The target is a MerR family transcriptional regulator from Streptosporangiaceae.

Target sequence: MAAEPLTASQVANRLRVPVSRVYVWAHRYQARKARRGRTVYYDWHDLKTIERCIRLGQPVPETPQERDQLRAHAAA

Starting nanobody, numbered sequentially along the chain: EVQLVESGGGLVQAGGSLRLFCAASGFDVEISFMAWLRQAPGKRREWVALIFDDGEKHYADSVKDRFTISRDNAKNTVSLQMNSLKPEDTAIYFCARPDPYGNDLWGQGTQVTVSS

A model of the two together, with the target as the first chain:
């Protein structure tokens, strides 16, 4: 389950991007998500990693698991 | 040449319906993410509806259950059916192709005015 679950709108507010872009990223890169009732929540750290790769012109790993590994290596 | 052209805007009374169309040229809507956004006077542009290449759709809460985005791949168009219109829906409506890197393609927009 996501470490910090946020709606697409909450992610968009934090990153100062249009919410439509968050949906595009989540769909294109299979962002980690969970449904709770009628609401979809995304893993903040996963979407933040996607945004960071895009902003820095780096390849976005295709899966949440690959993005987890990217974050783990950067922290080491 | 890559282009989006919106049409179908106009004046409509509250409670009425209107259908907007977006004609795409230079690329296929079938394999694209397509969106409608709107901008009311004095407000920021806000997203309204999205349709993905696999047909998945998303709507802003303010229009959910009233608006329907759809796609006609044979005509290479995207449409927005707007029902139960309210004065708050008054805006310029834009068709767009969002891009993960922010290089979005936009149309010129079509005016929708909802009178009370």
């Amino acid at each position: 389950m996501a470490a910090e679950p946020l709606t697409a709108s909450q992610v968009a507010n934090r990153l100062r991007v249009p919410v439509s872009r968050v949906y595009v990223w989540a769909h294109r890169y299979q962002a980690r998500k969970a449904r709770r009732g009628r609401t979809v929540y995304y893993d903040w750290h996963d979407l933040k990693t996607i945004e960071r790769c895009i902003r820095l012109g780096q390849p976005v790993p295709e899966t949440p698991q690959e993005r987890d590994q990217l974050r783990a290596h950067a922290a080491a | 040449e890559v282009q989006l052209v919106e049409s179908g805007g106009g004046l409509v009374q509250a409670g009425g319906s209107l259908r907007l169309f977006c004609a795409a040229s230079g690329f296929d809507v079938e394999i694209s993410f397509m969106a409608w956004l709107r901008q009311a006077p004095g407000k920021r542009r806000e997203w309204v509806a999205l349709i993905f290449d696999d047909g998945e759709k998303h709507y802003a809460d303010s229009v959910k259950d009233r608006f329907t985005i759809s796609r006609d791949n044979a005509k290479n168009t995207v449409s927005l059916q707007m029902n139960s219109l309210k004065p708050e829906d008054t805006a310029i409506y834009f068709c767009a192709r969002p891009d993960p890197y922010g290089n979005d393609l936009w149309g010129q927009g079509t005016q929708v005015t909802v009178s009370s």

All structures and binding outcomes described here come from computational prediction, not from measurement.

## Step 1: Position 33

The first substitution changes the binder's phenylalanine 33 to glycine. In CDR1, the phenylalanine ring rests against the target's Val24, His27 and Arg28.

Removing it is expected to help binding, and the variant becomes the parent sequence. Gly33 makes no lasting target contact, so the gain may come from relieving crowding beside the binder's Phe52, which also touches the target's Val24 and His27.

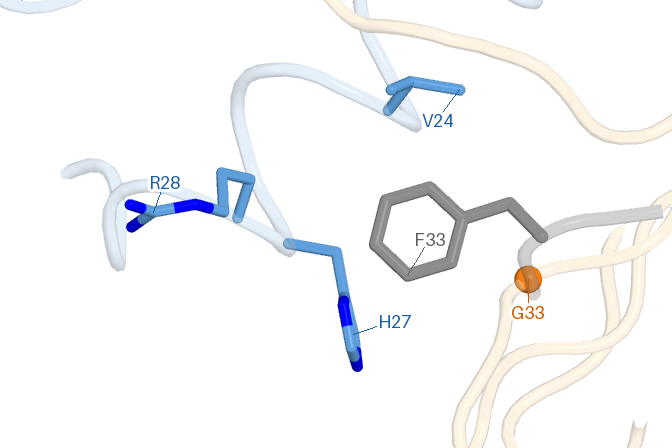
Phenylalanine 33 to glycine beside target Val24, His27 and Arg28, with the old side chain gray, the new residue orange and the target blue. Dashes in these pictures mark polar contacts in a single prediction; a bond that most other predictions lack is treated as absent in the text.

## Step 2: Positions 52 and 58

In CDR2, phenylalanine 52 goes to tyrosine and histidine 58 to glutamine. Phe52 covers the target's Tyr23, Val24 and His27, while His58 leans on Tyr23.

This pair is expected to hurt greatly, so the parent sequence stays. No reliable binding arrangement emerges. Burying a hydroxyl or losing the histidine ring could each disturb packing around the target's Tyr23.

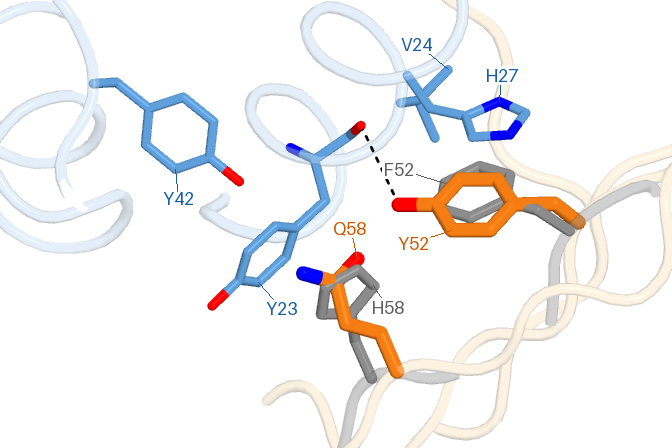
Phenylalanine 52 to tyrosine and histidine 58 to glutamine, with target Tyr23, Val24, His27 and Tyr42.

## Step 3: Positions 54 and 99

Aspartate 54 becomes asparagine in CDR2, and aspartate 99 becomes threonine in CDR3. The first only grazes the target's His27, the second its Arg21 and Val24.

Together they are expected to help, and both are kept. The contacts remain equally faint and do not explain the gain. Shedding two negative charges may make the interface edge easier to pull away from water.

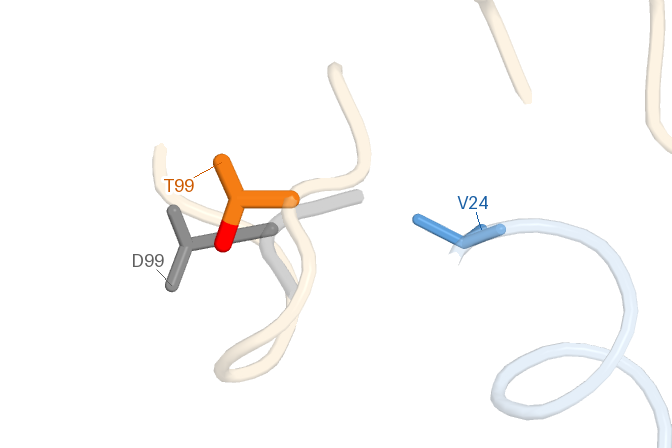
Aspartate 99 to threonine near target Val24.

## Step 4: Position 33

Glycine 33, which has no stable target contact, is changed to tyrosine.

The substitution is expected to hurt and is dropped. Tyr33 meets the target's Val24, His27 and Arg28, as the original phenylalanine did. With Phe52 and Pro98 still in the binder, a ring here may cost more in crowding than it earns in contact.

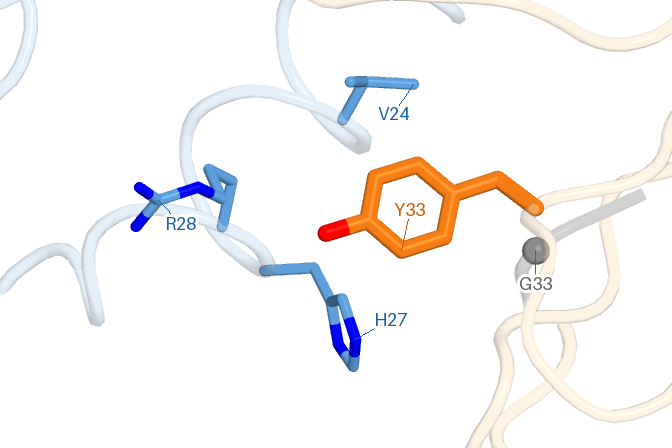
Glycine 33 to tyrosine beside target Val24, His27 and Arg28.

## Step 5: Positions 53, 100 and 101

This step changes aspartate 53 to glutamate, proline 100 to glycine and tyrosine 101 to lysine. Asp53 hydrogen-bonds to the target's His27. Pro100 touches its Val24 and Tyr29 and makes a backbone hydrogen bond to Trp25, while Tyr101 lies against its Ile54.

The combination is expected to hurt, leaving the parent sequence unchanged. Both hydrogen bonds survive, and Glu53 also presses against His27, but Gly100 and Lys101 give up their predecessors' packing. Lost nonpolar contact and a floppier CDR3 are plausible causes.

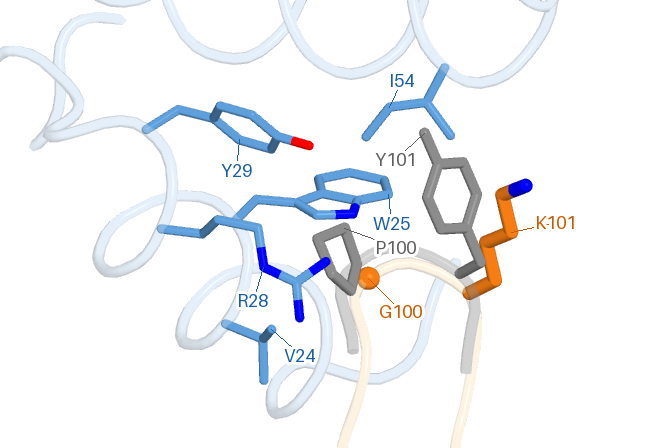
Proline 100 to glycine and tyrosine 101 to lysine, with target Val24, Trp25, Arg28, Tyr29 and Ile54.

## Step 6: Positions 30, 57 and 100

Glutamate 30 goes to serine, lysine 57 to threonine and proline 100 to valine. Only Pro100 engages the target steadily, at Val24, Trp25 and Tyr29.

These are expected to help, and all three enter the parent sequence. Val100 keeps the backbone hydrogen bond and nestles among the target's Trp25, Arg28 and Tyr29, where a compact, branched side chain seems to fit. Ser30 and Thr57 still lack steady contacts, though they may contribute indirectly.

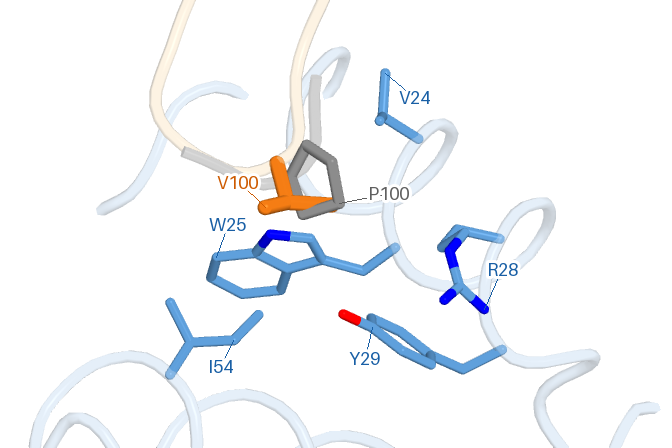
Proline 100 to valine among target Val24, Trp25, Arg28, Tyr29 and Ile54.

## Step 7: Positions 54, 98 and 102

Here asparagine 54 becomes serine, proline 98 valine and glycine 102 serine. Pro98 sits on the target's Val24, while Asn54 and Gly102 brush its His27 and Arg21, respectively.

The set is expected to hurt severely and is discarded. These contacts persist, and the binder's Thr99 and Val100 even gain backbone hydrogen bonds to Arg21, so contacts do not account for the loss. Replacing both a proline and a glycine may strain the CDR3 loop.

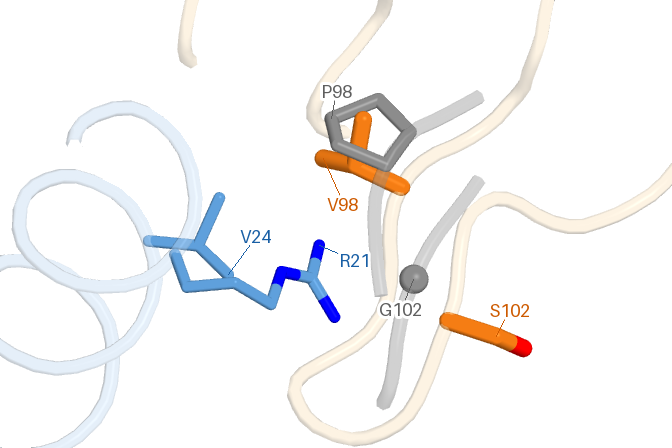
Proline 98 to valine and glycine 102 to serine near target Arg21 and Val24.

## Step 8: Positions 52, 101 and 102

Phenylalanine 52 is changed to tryptophan, tyrosine 101 to leucine and glycine 102 to lysine. Phe52 spans the target's Tyr23, Val24 and His27, Tyr101 touches its Ile54, and Gly102 skims its Arg21.

The changes are expected to hurt badly, and none is kept. The binder finds no convincing placement. Tryptophan may be too large, and lysine brings positive charge near an arginine.

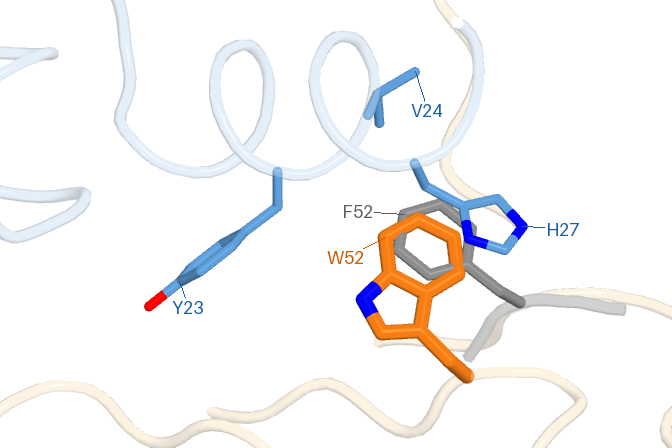
Phenylalanine 52 to tryptophan beside target Tyr23, Val24 and His27.

## Step 9: Positions 52, 53 and 54

Three neighbors change: phenylalanine 52 to methionine, aspartate 53 to glutamate and asparagine 54 to glutamine. Phe52 packs against the target's Tyr23, Val24 and His27, Asp53 hydrogen-bonds to His27, and Asn54 hardly reaches it.

This is expected to hurt considerably, so the parent sequence stands. Met52 and Glu53 touch only His27, and Gln54 takes over the hydrogen bond. These flexible side chains probably fail to make up for the packing lost on Tyr23 and Val24.

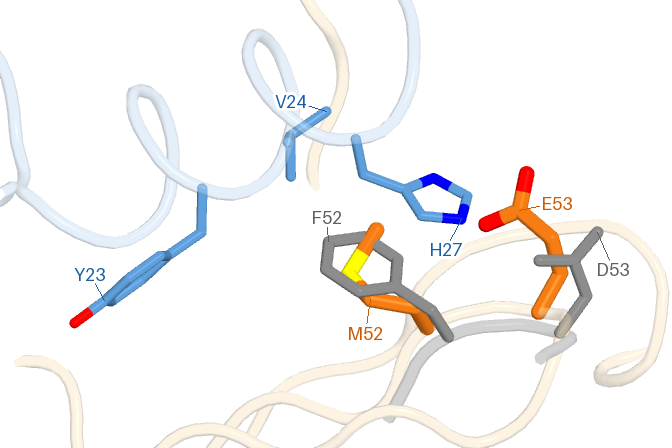
Phenylalanine 52 to methionine and aspartate 53 to glutamate, with target Tyr23, Val24 and His27.

## Step 10: Position 52

The sole substitution is phenylalanine 52 to asparagine, replacing the ring over the target's Tyr23, Val24 and His27.

It is expected to hurt and is not retained. Asn52 reaches only His27. The binder's Asn54 now packs there too, and its Glu56 forms a salt bridge with the target's Lys33, but these gains apparently cannot replace nonpolar cover over Tyr23 and Val24.

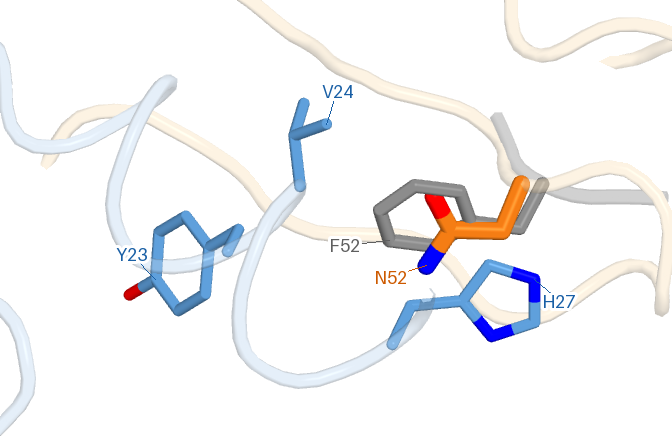
Phenylalanine 52 to asparagine beside target Tyr23, Val24 and His27.

## Step 11: Position 100

Valine 100 becomes phenylalanine. The valine lies among the target's Trp25, Arg28 and Tyr29, with its backbone hydrogen-bonded to Trp25.

The larger residue is expected to hurt sharply, so valine stays. Phe100 preserves the hydrogen bond and touches Arg28 and Tyr29, but no longer packs against Trp25. The ring is probably too bulky to settle where valine does.

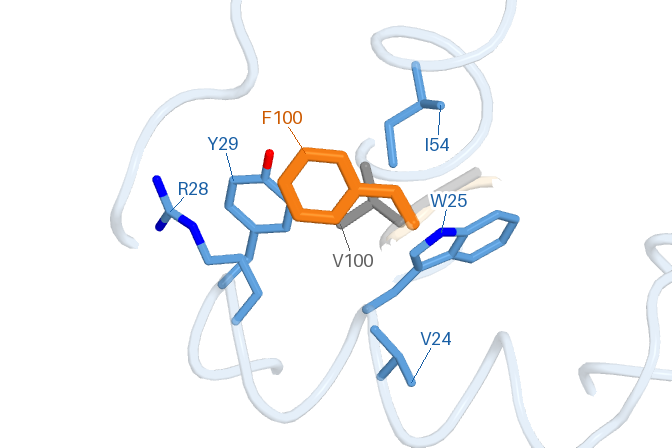
Valine 100 to phenylalanine among target Val24, Trp25, Arg28, Tyr29 and Ile54.

## Step 12: Positions 52, 98 and 99

Phenylalanine 52 and proline 98 both go to leucine, and threonine 99 to aspartate. Phe52 contacts the target's Tyr23, Val24 and His27, Pro98 its Val24, and Thr99 only faintly its Arg21 and Val24.

Together these are expected to hurt, and they are set aside. Leu52 loses Tyr23, while positions 98 and 99 keep their contacts. The binder's Asn54 closes on His27, and its Asp104 forms a salt bridge with Arg21. Reduced packing or the restored charge at position 99 may outweigh these additions.

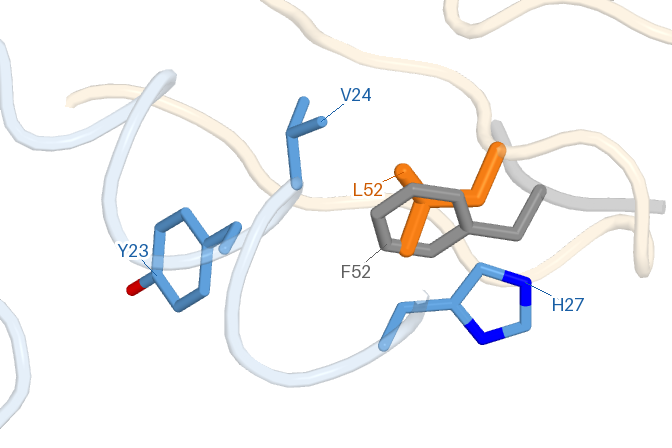
Phenylalanine 52 to leucine beside target Tyr23, Val24 and His27.

## Step 13: Positions 52, 56 and 102

This step takes phenylalanine 52 to serine, glutamate 56 to threonine and glycine 102 to glutamate. Phe52 covers the target's Tyr23, Val24 and His27. Glu56 lightly touches its His27 and Lys33, and Gly102 its Arg21.

The variant is expected to hurt greatly and is dropped. Its position on the target is uncertain. Serine probably leaves a nonpolar patch uncovered, and losing glycine may distort CDR3.

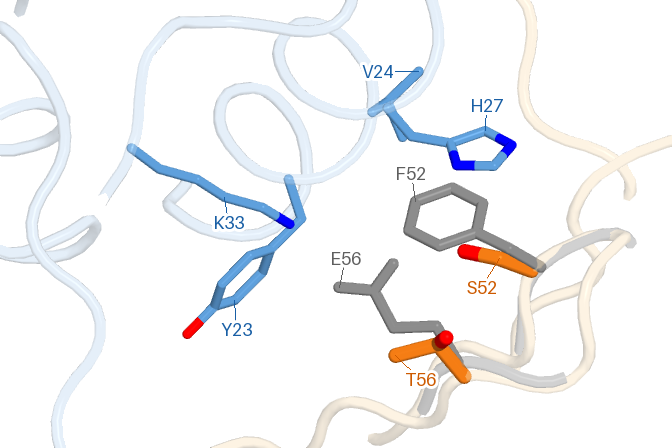
Phenylalanine 52 to serine and glutamate 56 to threonine, laid onto the parent's pose, with target Tyr23, Val24, His27 and Lys33.

## Step 14: Positions 54, 58 and 102

Asparagine 54 becomes glycine, histidine 58 tyrosine and glycine 102 arginine. His58 rests on the target's Tyr23, while Asn54 and Gly102 graze its His27 and Arg21.

The trio is expected to hurt severely, and the parent sequence remains. No dependable complex is predicted. Tyr58 may crowd the target's Tyr23, or Arg102 may suit the loop poorly and repel its Arg21.

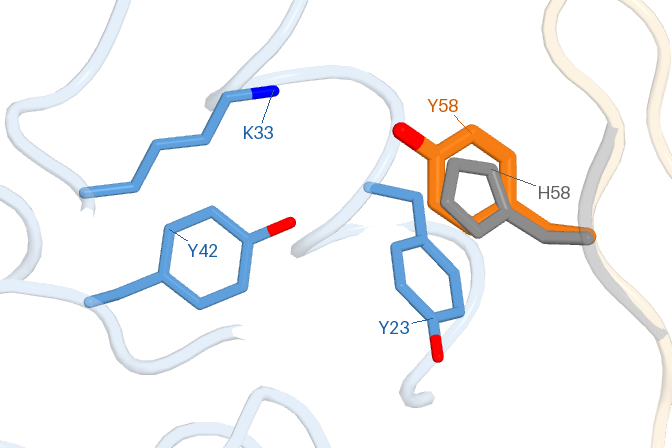
Histidine 58 to tyrosine, laid onto the parent's pose, with target Tyr23, Lys33 and Tyr42.

## Step 15: Positions 28, 52 and 98

The binder's aspartate 28 goes to threonine, with phenylalanine 52 and proline 98 each going to leucine. Asp28 has no lasting contact, Phe52 touches the target's Tyr23, Val24 and His27, and Pro98 its Val24.

This grouping is expected to hurt and is not kept. Thr28 stays clear of the target and Leu98 holds Val24, but Leu52 loses Tyr23 and the binder's Tyr101 leaves Ile54. Its Asn54 gains packing on His27, and Arg21 gains a salt bridge from Asp104 and a backbone hydrogen bond from Thr99. As in step 12, the leucines may leave the interface underfilled.

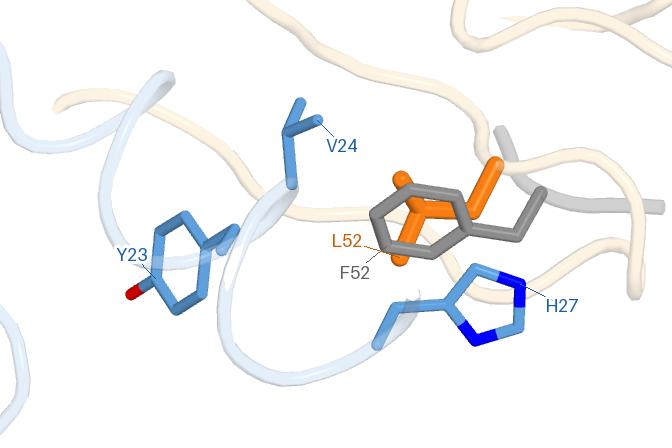
Phenylalanine 52 to leucine, with target Tyr23, Val24 and His27.

## Step 16: Positions 50, 58 and 98

Leucine 50 is changed to phenylalanine, histidine 58 to threonine and proline 98 to glutamine. Leu50 and His58 both contact the target's Tyr23, and Pro98 contacts its Val24.

These substitutions are expected to hurt heavily and are discarded. No clear binding mode results, perhaps because two partners of Tyr23 change shape while a polar group lands beside Val24.

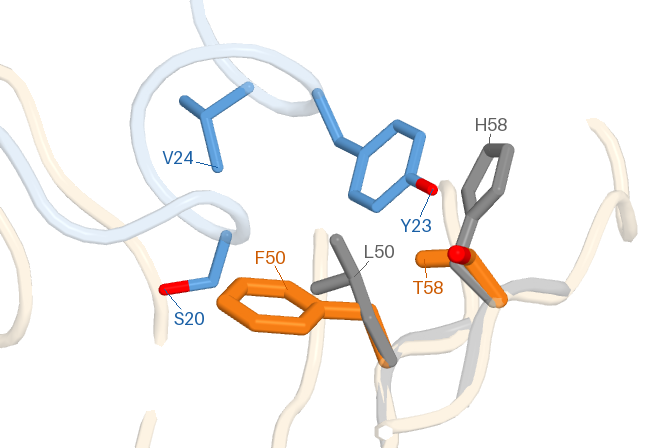
Leucine 50 to phenylalanine and histidine 58 to threonine, laid onto the parent's pose, with target Ser20, Tyr23 and Val24.

## Step 17: Positions 33, 52 and 98

Glycine 33 goes to tyrosine, and phenylalanine 52 and proline 98 each to leucine. Gly33 has no steady partner, Phe52 lies over the target's Tyr23, Val24 and His27, and Pro98 meets its Val24.

The combination is expected to help and becomes the parent sequence. Tyr33 and Leu52 both pack against Val24 and His27, and Leu98 against Val24. The binder's Asn54 settles on His27 and its Asp104 pairs with Arg21, although Tyr101 releases Ile54.

Those neighboring shifts also occur in step 15, so they are unlikely to explain the gain alone. Tyr33 is unfavorable by itself, as are the leucines in two other combinations. The likely explanation is complementary fit: the leucines make room for the ring, and the ring fills the space they leave.

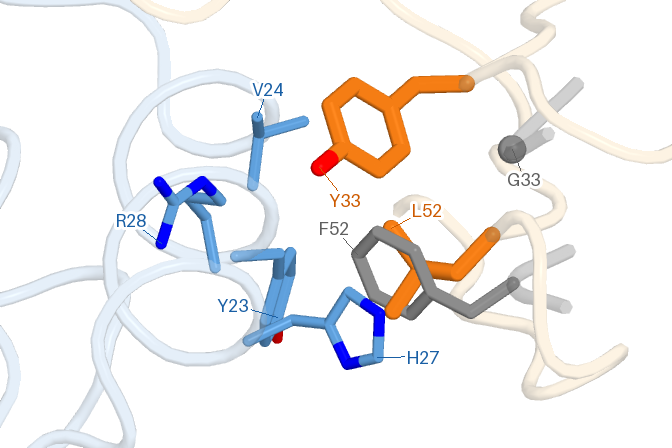
Phenylalanine 52 to leucine and glycine 33 to tyrosine, with target Tyr23, Val24, His27 and Arg28.

## The resulting design

The step 17 variant is the best overall, with a confidently modelled interface and much better predicted binding than the starting nanobody. It carries Ser30, Tyr33, Leu52, Asn54, Thr57, Leu98, Thr99 and Val100.

Final sequence: EVQLVESGGGLVQAGGSLRLFCAASGFDVSISYMAWLRQAPGKRREWVALILDNGETHYADSVKDRFTISRDNAKNTVSLQMNSLKPEDTAIYFCARLTVYGNDLWGQGTQVTVSS

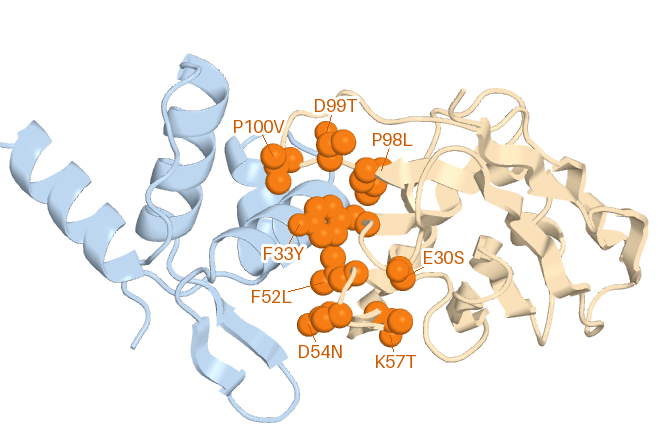
The whole final complex, with the target pale blue, the binder pale orange and side chains that differ from the start as orange spheres.

## What this target wants

The predictions favor close, uncrowded nonpolar packing over the target's helical Tyr23, Val24 and His27. Binder positions 33, 52 and 98 are best chosen together, with one aromatic ring between positions 33 and 52, ideally Tyr33 alongside Leu52 and Leu98. Leu50 and His58 flank the target's Tyr23, and framework Trp47, never varied, covers its Val19, Ser20 and Tyr23.

At binder position 100, the predictions favor a compact hydrophobic residue such as valine, with its backbone hydrogen-bonded to the target's Trp25. Polar support comes from Asp53 bonding to the target's His27 and Asp104 pairing with its Arg21, with neutral residues at positions 54 and 99.

They disfavor a small polar residue at binder position 52, phenylalanine at 100, and rings at both 33 and 52. Every variant replacing Leu50, His58 or Gly102 is expected to hurt greatly, so these are safest left alone, although none was changed in isolation.